Mutating a helical minibinder against a BMC domain protein

The binder covered a target surface where the hydrophobic face of a helix met neighbouring strands and loops, with acidic side chains along the edge. The target was a BMC circularly permuted domain-containing protein from the Terrabacteria group, and the binder had 66 residues. All structures and binding effects were computed, not measured, and may be mistaken.

Target sequence: MECRIIKSPGEGTLAILNRRKGSGPRAELDAPDAIGLVQGKLIEMVCAADIAEKAVGVTVEDIRGSCPQNMIMLAIFGDTASVLAAIEEIKRREKNKEW

Starting binder: GLMPYLEEYQAAFDRMAELLRNNGSEAAKRAAVEASEAVLKRMREKGYSKTAALADRLFENHFFNQ

A model of the two together, with the target as the first chain:
């Protein structure tokens, strides 16, 4: 499972993610302070999405790819502290096998 | 518990991905989808309806809403 954090995402980054969100593009998307990206197997992403949906101050979307693969990506949107907290909780549960 | 259902669902997901990579038949792809739906049904029957909905969304968006 791979995790990355984008702080102060640029307009182009937001446009790419907005176009690929599982809920579909929005005409107007609020610019978040940070975006967490999490990628892994279906089973990992189901658990990670559940954690993010329960986390304070963030929203979570699956991000569609351009080809069929075994990997799924999630984007976690929010302020920097909230995104970091959600990412750290996901990583902690994976490491400790507490899914 | 929940994890055996998710492991079974993962197997259906992996089979669908393999069929798409290897230009599998429409019948084989339909069977993989049906297998995934059978797991979701069992998860809902066991009280895992929220998790089933999340798994279904990720499967559908990955394969069909690109």
């Amino acid at each position: 499972m791979e995790c990355r954090i984008i702080k102060s995402p640029g307009e182009g980054t937001l446009a790419i993610l907005n176009r690929r969100k599982g809920s579909g593009p929005r005409a107007e998307l609020d610019a978040p302070d940070a975006i967490g990206l999490v990628q892994g197997k279906l089973i990992e992403m189901v658990c990670a999405a559940d954690i993010a949906e329960k986390a304070v101050g963030v929203t979570v979307e699956d991000i569609r790819g351009s080809c069929p693969q075994n990997m799924i990506m999630l984007a976690i949107f929010g302020d920097t502290a909230s995104v970091l907290a959600a990412i750290e909780e996901i990583k902690r549960r994976e490491k400790n096998k507490e899914w | 518990g929940l994890m055996p259902y998710l492991e079974e669902y993962q197997a259906a997901f992996d089979r669908m991905a393999e069929l798409l990579r290897n230009n599998g038949s429409e019948a084989a792809k339909r069977a993989a989808v049906e297998a995934s739906e059978a797991v979701l049904k069992r998860m809902r029957e066991k009280g895992y309806s929220k998790t089933a909905a999340l798994a279904d969304r990720l499967f559908e968006n990955h394969f069909f809403n690109q």

The binder met the target mainly through helices 1 and 3. Each design was made from, and compared with, the best so far, called the working design. All mutations were in the binder.

1. Y9F+L58F. Y9, in helix 1, rested on target L42, while L58, in helix 3, sat against target L42, M45, V46 and D62. Predicted engagement of the target persisted about unchanged, and the starting binder remained the working design. F9 still touched L42, and F58 traded L42 for target A49, I72 and L74. The patch apparently had room for a ring, and the tyrosine hydroxyl seemed dispensable.

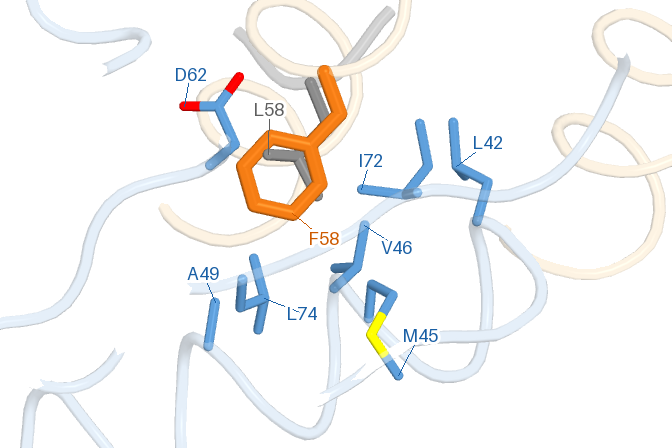
L58F among target L42, M45, V46, A49, D62, I72 and L74, with the old side chain gray, the new one orange and target residues blue. Throughout, dashed lines are the polar contacts of just the one model drawn; the text counts only contacts that most of the models share.

2. Y9L+F59A. Y9 lay against target L42, which F59 in helix 3 only grazed. Swapping in the pair was predicted to leave a far weaker binder. No reliable bound arrangement emerged. Losing both rings may have uncovered L42 or loosened the binder's own core.

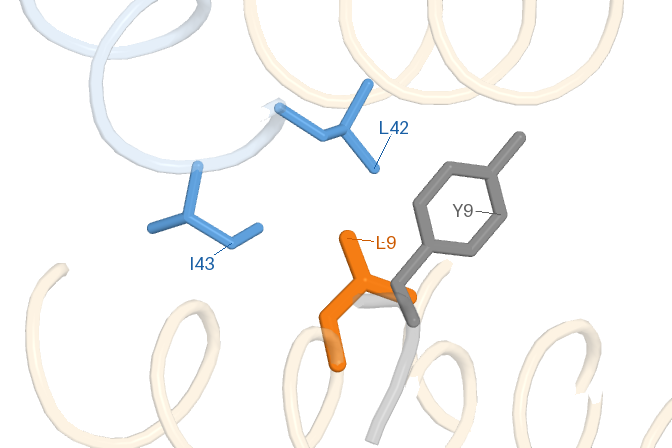
Y9L beside target L42 and I43.

3. L58I+Q66F. L58 occupied the patch around target M45 and V46, and the terminal Q66 brushed target R64, G65 and S66. Relative to the working design, the pair seemed to strongly disfavor the modelled complex. The binder could not be placed with confidence, and the two effects could not be separated.

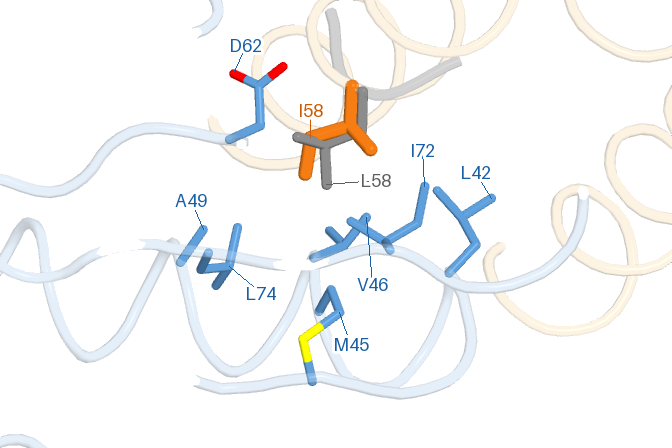
L58I among target L42, M45, V46 and D62.

4. L58V. This shortened the side chain touching target L42, M45, V46 and D62. Predicted engagement waned sharply, leaving no dependable pose. Valine branches next to the backbone, so it probably reached the patch less well than leucine or phenylalanine and suited the helix less.

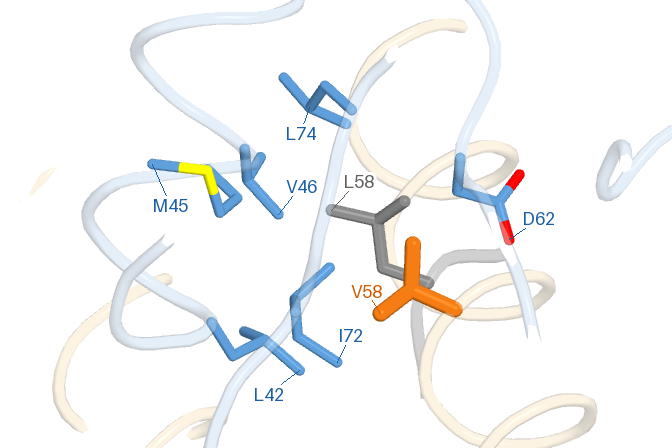
L58V facing target L42, M45, V46 and D62.

5. D14H. D14, in helix 1, had no lasting contact with the target. Swapping in histidine gave a much weaker predicted binder, with no trustworthy placement. The contacts did not explain the loss.

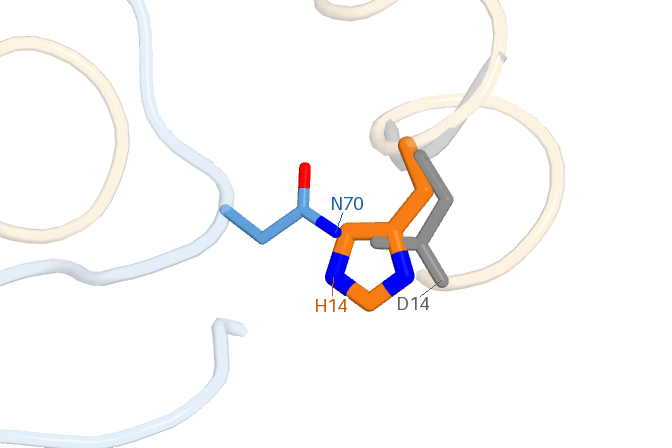
D14H near target N70, laid onto the earlier design's pose.

6. Q10I+D14A. Q10, in helix 1, hydrogen-bonded to the backbone of target L42 and I43, whereas D14 had no steady partner. The pair appeared to heavily disfavor complex formation in the model, and the pose became uncertain. Isoleucine cannot make those side-chain bonds, but position 14 had already proved sensitive, so either mutation could have been responsible.

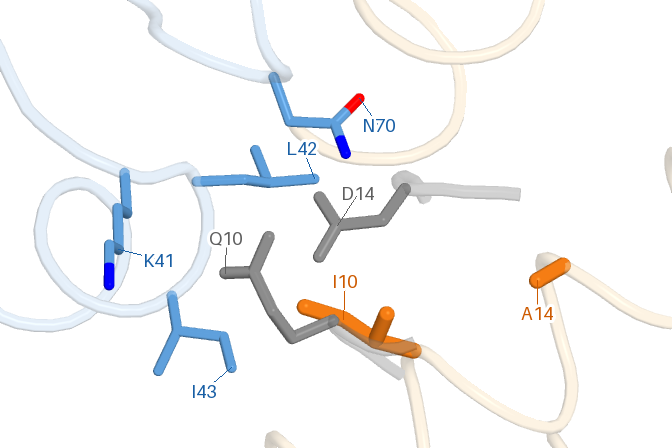
Q10I+D14A with target K41, L42, I43 and N70.

7. K50R. Binder K50, in helix 3, made no consistent target contact. Predicted engagement intensified, and the variant became the working design. R50 formed salt bridges with target D50 and E53. Arginine's longer reach and broad charged group probably let it span both acids, outweighing repulsion from nearby target K54.

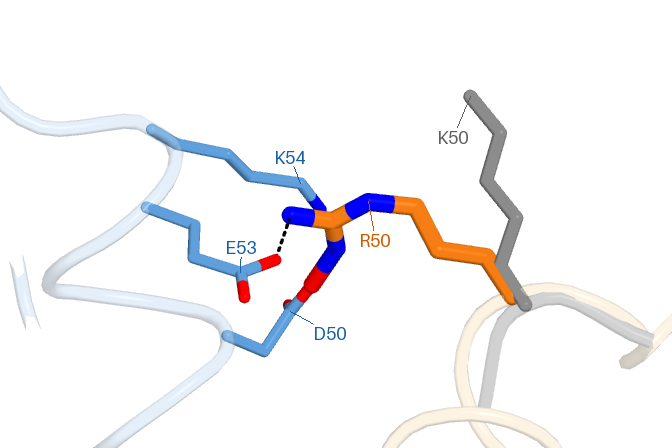
K50R beside target D50, E53 and K54.

8. A55L+N61K. In helix 3, A55 lightly touched target L42 and V46, and N61 hydrogen-bonded to target D62. Swapping in both was expected to weaken binding greatly. No credible pose was found. Leucine may have crowded the interface, or lysine, despite its complementary charge, may have failed to replace asparagine's short hydrogen bond.

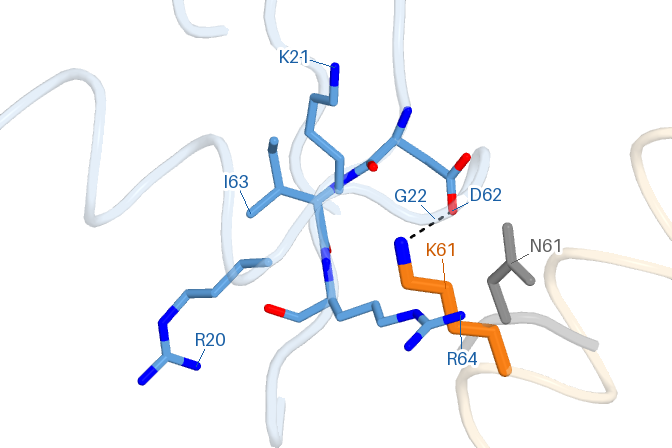
N61K near target G22, D62 and R64.

9. F13T+D14Y. F13, in helix 1, lay across target L42, N70 and I72, while D14 now grazed N70. Relative to the working design, the pair was predicted to strongly disfavor the complex, whose geometry was left unresolved. Threonine probably could not cover the ring's surface, though D14Y may also have contributed.

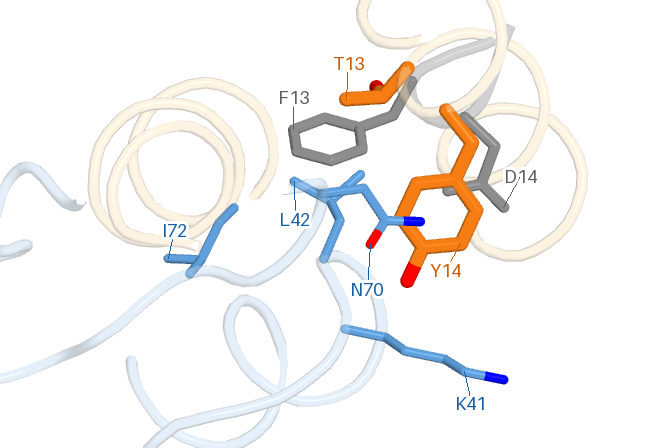
F13T+D14Y with target K41, L42, N70 and I72, laid onto the earlier design's pose.

10. F13L. Only the ring contacting target L42, N70 and I72 was replaced. Computed engagement fell steeply, and the binder had no convincing placement. Hydrophobicity alone seemed insufficient here, suggesting a need for phenylalanine's size or flat face.

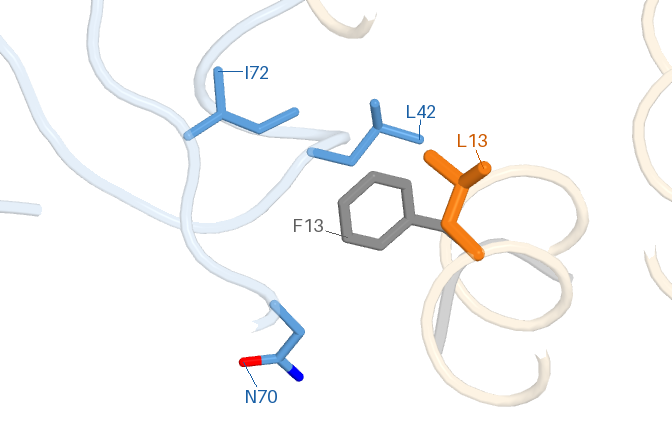
F13L against target L42, N70 and I72, laid onto the earlier design's pose.

11. S49D+L54I. In helix 3, S49 had no stable target contact, and L54 touched target A49 and D50. Swapping in the pair gave a stronger predicted binder, and both joined K50R in the working design. I54 kept those contacts and added target V46 and E53, while binder D49 found no steady partner. A closer fit of isoleucine to the target helix was plausible, but an indirect contribution from D49 was not excluded.

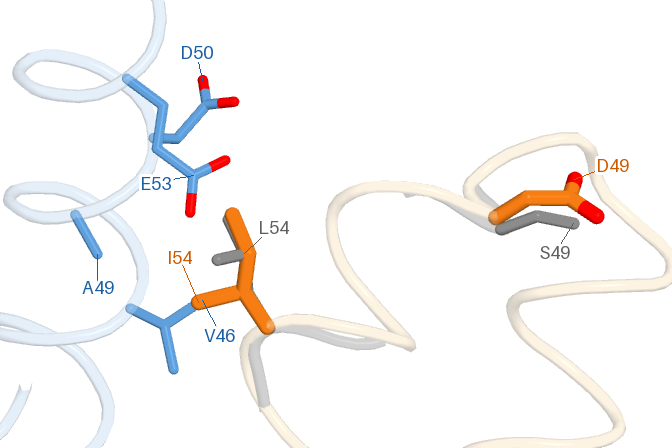
S49D+L54I with target V46, A49, D50 and E53.

12. L20V. L20, in helix 1, only skimmed target Q69. Relative to the working design, valine seemed to leave predicted complex formation unaffected, and it was not kept. V20 skimmed target P68 instead, and binder A17 and H62 lost their packing against Q69. This edge apparently tolerated small rearrangements.

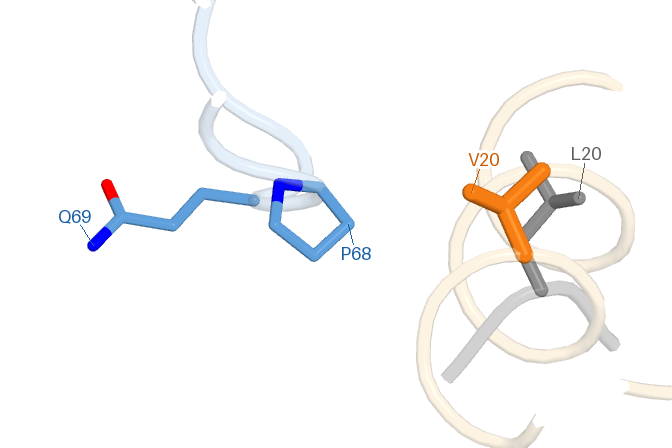
L20V near target P68 and Q69.

13. Y9L+L58V. Y9 leaned on target L42, and L58 now contacted target M45, V46, D62 and I72. Predicted engagement dropped severely. L9 scarcely reached L42, and V58 touched only L42 and I72. Both smaller side chains probably thinned the hydrophobic interface, in keeping with the earlier result for L58V alone.

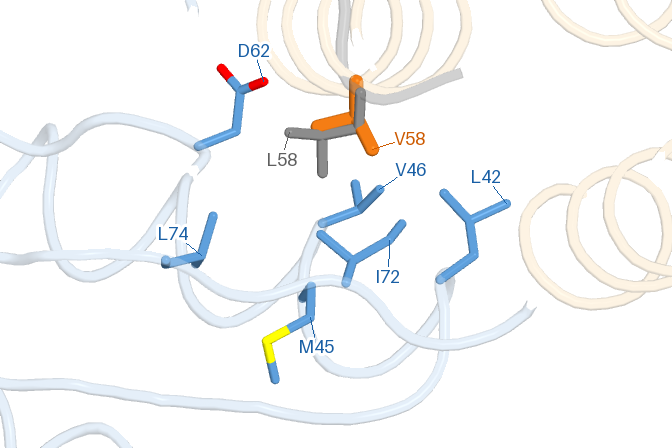
L58V among target L42, M45, V46, D62 and I72.

14. M3Y+Q10M. M3, early in helix 1, touched target I43 and W99, while Q10 lay against target L42 and I43 and bonded to their backbone. Swapping in both left a far weaker binder in the prediction. Y3 gained a hydrogen bond to the W99 backbone but left I43, and M10 kept its packing without the hydrogen bonds. Losing those bonds was a likely cost, though M3Y could have shared the blame.

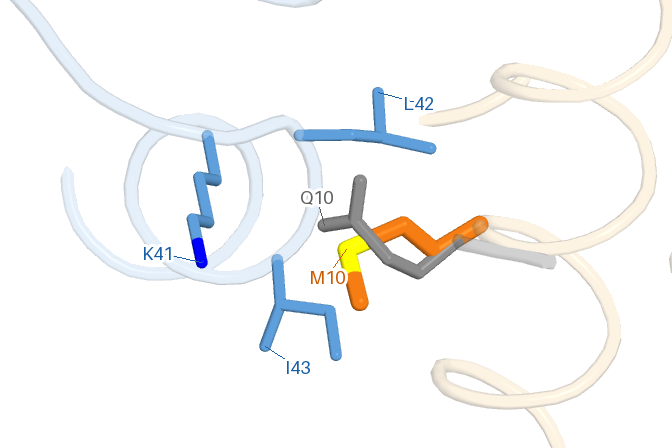
Q10M beside target K41, L42 and I43.

15. F13D+R21K. F13 covered target L42, N70 and I72, and R21, further along helix 1, brushed target Q69 and N70. The pair appeared to greatly disfavor the computed complex. D13 still touched L42 and hydrogen-bonded to N70 but lost I72, K21 had no regular contact, and binder H62 moved from Q69 to N70. A charge beside hydrophobic residues was probably a poor substitute for the ring.

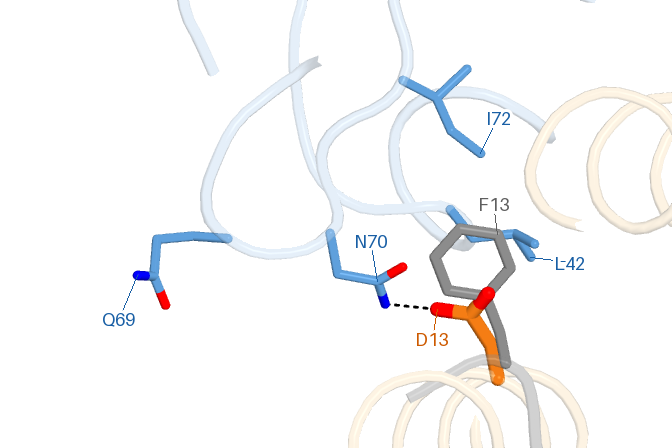
F13D with target L42, Q69, N70 and I72.

16. Q10E+I54L. Q10 held the backbone of target L42 and I43, and I54 spanned target V46, A49, D50 and E53. Predicted engagement waned. E10 retained the backbone bonds and added contact with target K41, which also formed a salt bridge with binder D14, but L54 touched only D50. Reduced packing at 54 would fit design 11, although burying a charge at 10 might also have been costly.

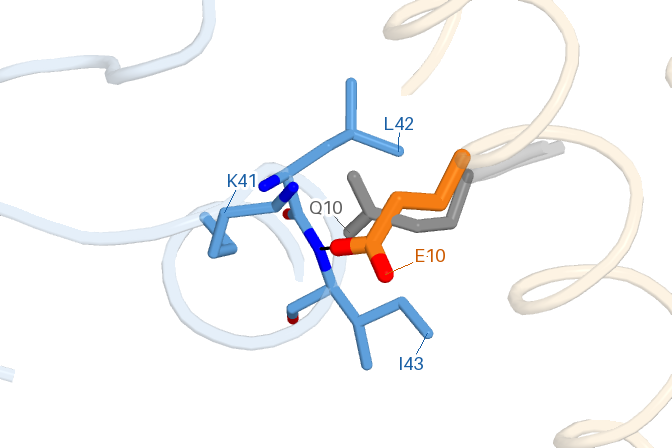
Q10E beside target K41, L42 and I43.

17. R57M+L58I. R57, in helix 3, formed salt bridges with target E61 and D62, and L58 sat on target M45, V46, D62 and I72. Swapping in the pair was predicted to leave a much weaker binder, without a reliable pose. Methionine could not keep the salt bridges, and isoleucine again put a branch near the backbone at 58. Either could have explained the loss.

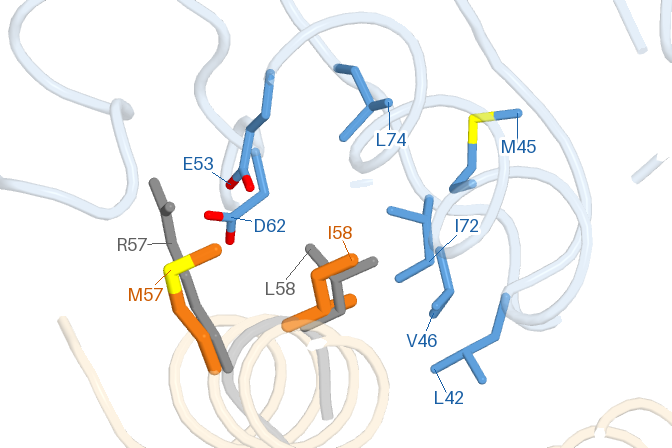
R57M+L58I with target M45, V46, E53, D62 and I72.

18. E7R+A17S. In helix 1, E7 grazed target I43, and A17 rested against target Q69 and N70. Relative to the working design, the pair was predicted to favor complex formation, and both were kept. S17 stayed against Q69 and hydrogen-bonded to its backbone, while R7 still only grazed I43. The small hydroxyl may have secured the target loop, though the charge reversal at 7 could also have helped.

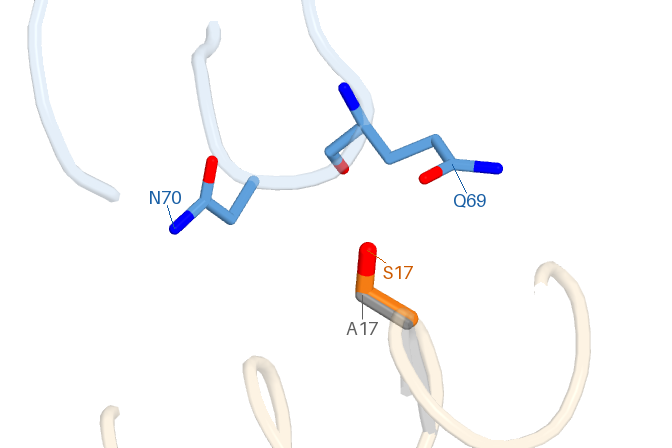
A17S beside target Q69 and N70.

The best design overall was design 18, carrying E7R+A17S+S49D+K50R+L54I. It was predicted to bind far better than the starting binder, and its interface was modelled with confidence.

Final binder: GLMPYLREYQAAFDRMSELLRNNGSEAAKRAAVEASEAVLKRMREKGYDRTAAIADRLFENHFFNQ

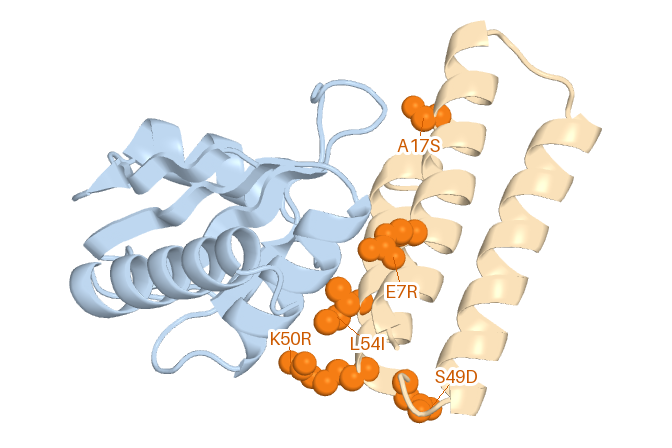
The whole final complex, with the target pale blue, the binder pale orange and side chains that differ from the start as orange spheres.

The predictions favored a binder that covered the hydrophobic centre around target L42, M45, V46 and I72 with large side chains: an aromatic ring at 9, phenylalanine at 13, and leucine or phenylalanine at 58. Isoleucine at 54, gained together with aspartate at 49, extended that cover along the target helix, and methionine at 3 covered target I43.

Around the centre, they favored well-placed polar groups. Binder Q10 bonded to the backbone of target L42 and I43, and binder S17 and H62 to that of target Q69. Arginines at 50 and 57 met the target's acidic pairs, D50 with E53 and E61 with D62, and binder N61 also bonded to D62. Only the gain from K50R was shown in isolation.

The clearest things to avoid were valine at 58, loss of the ring at 13, and histidine in place of D14, despite that residue's scant contact. Paired mutations also cautioned, less firmly, against leucine at 9, isoleucine at 58, and replacing binder Q10, R57 or N61.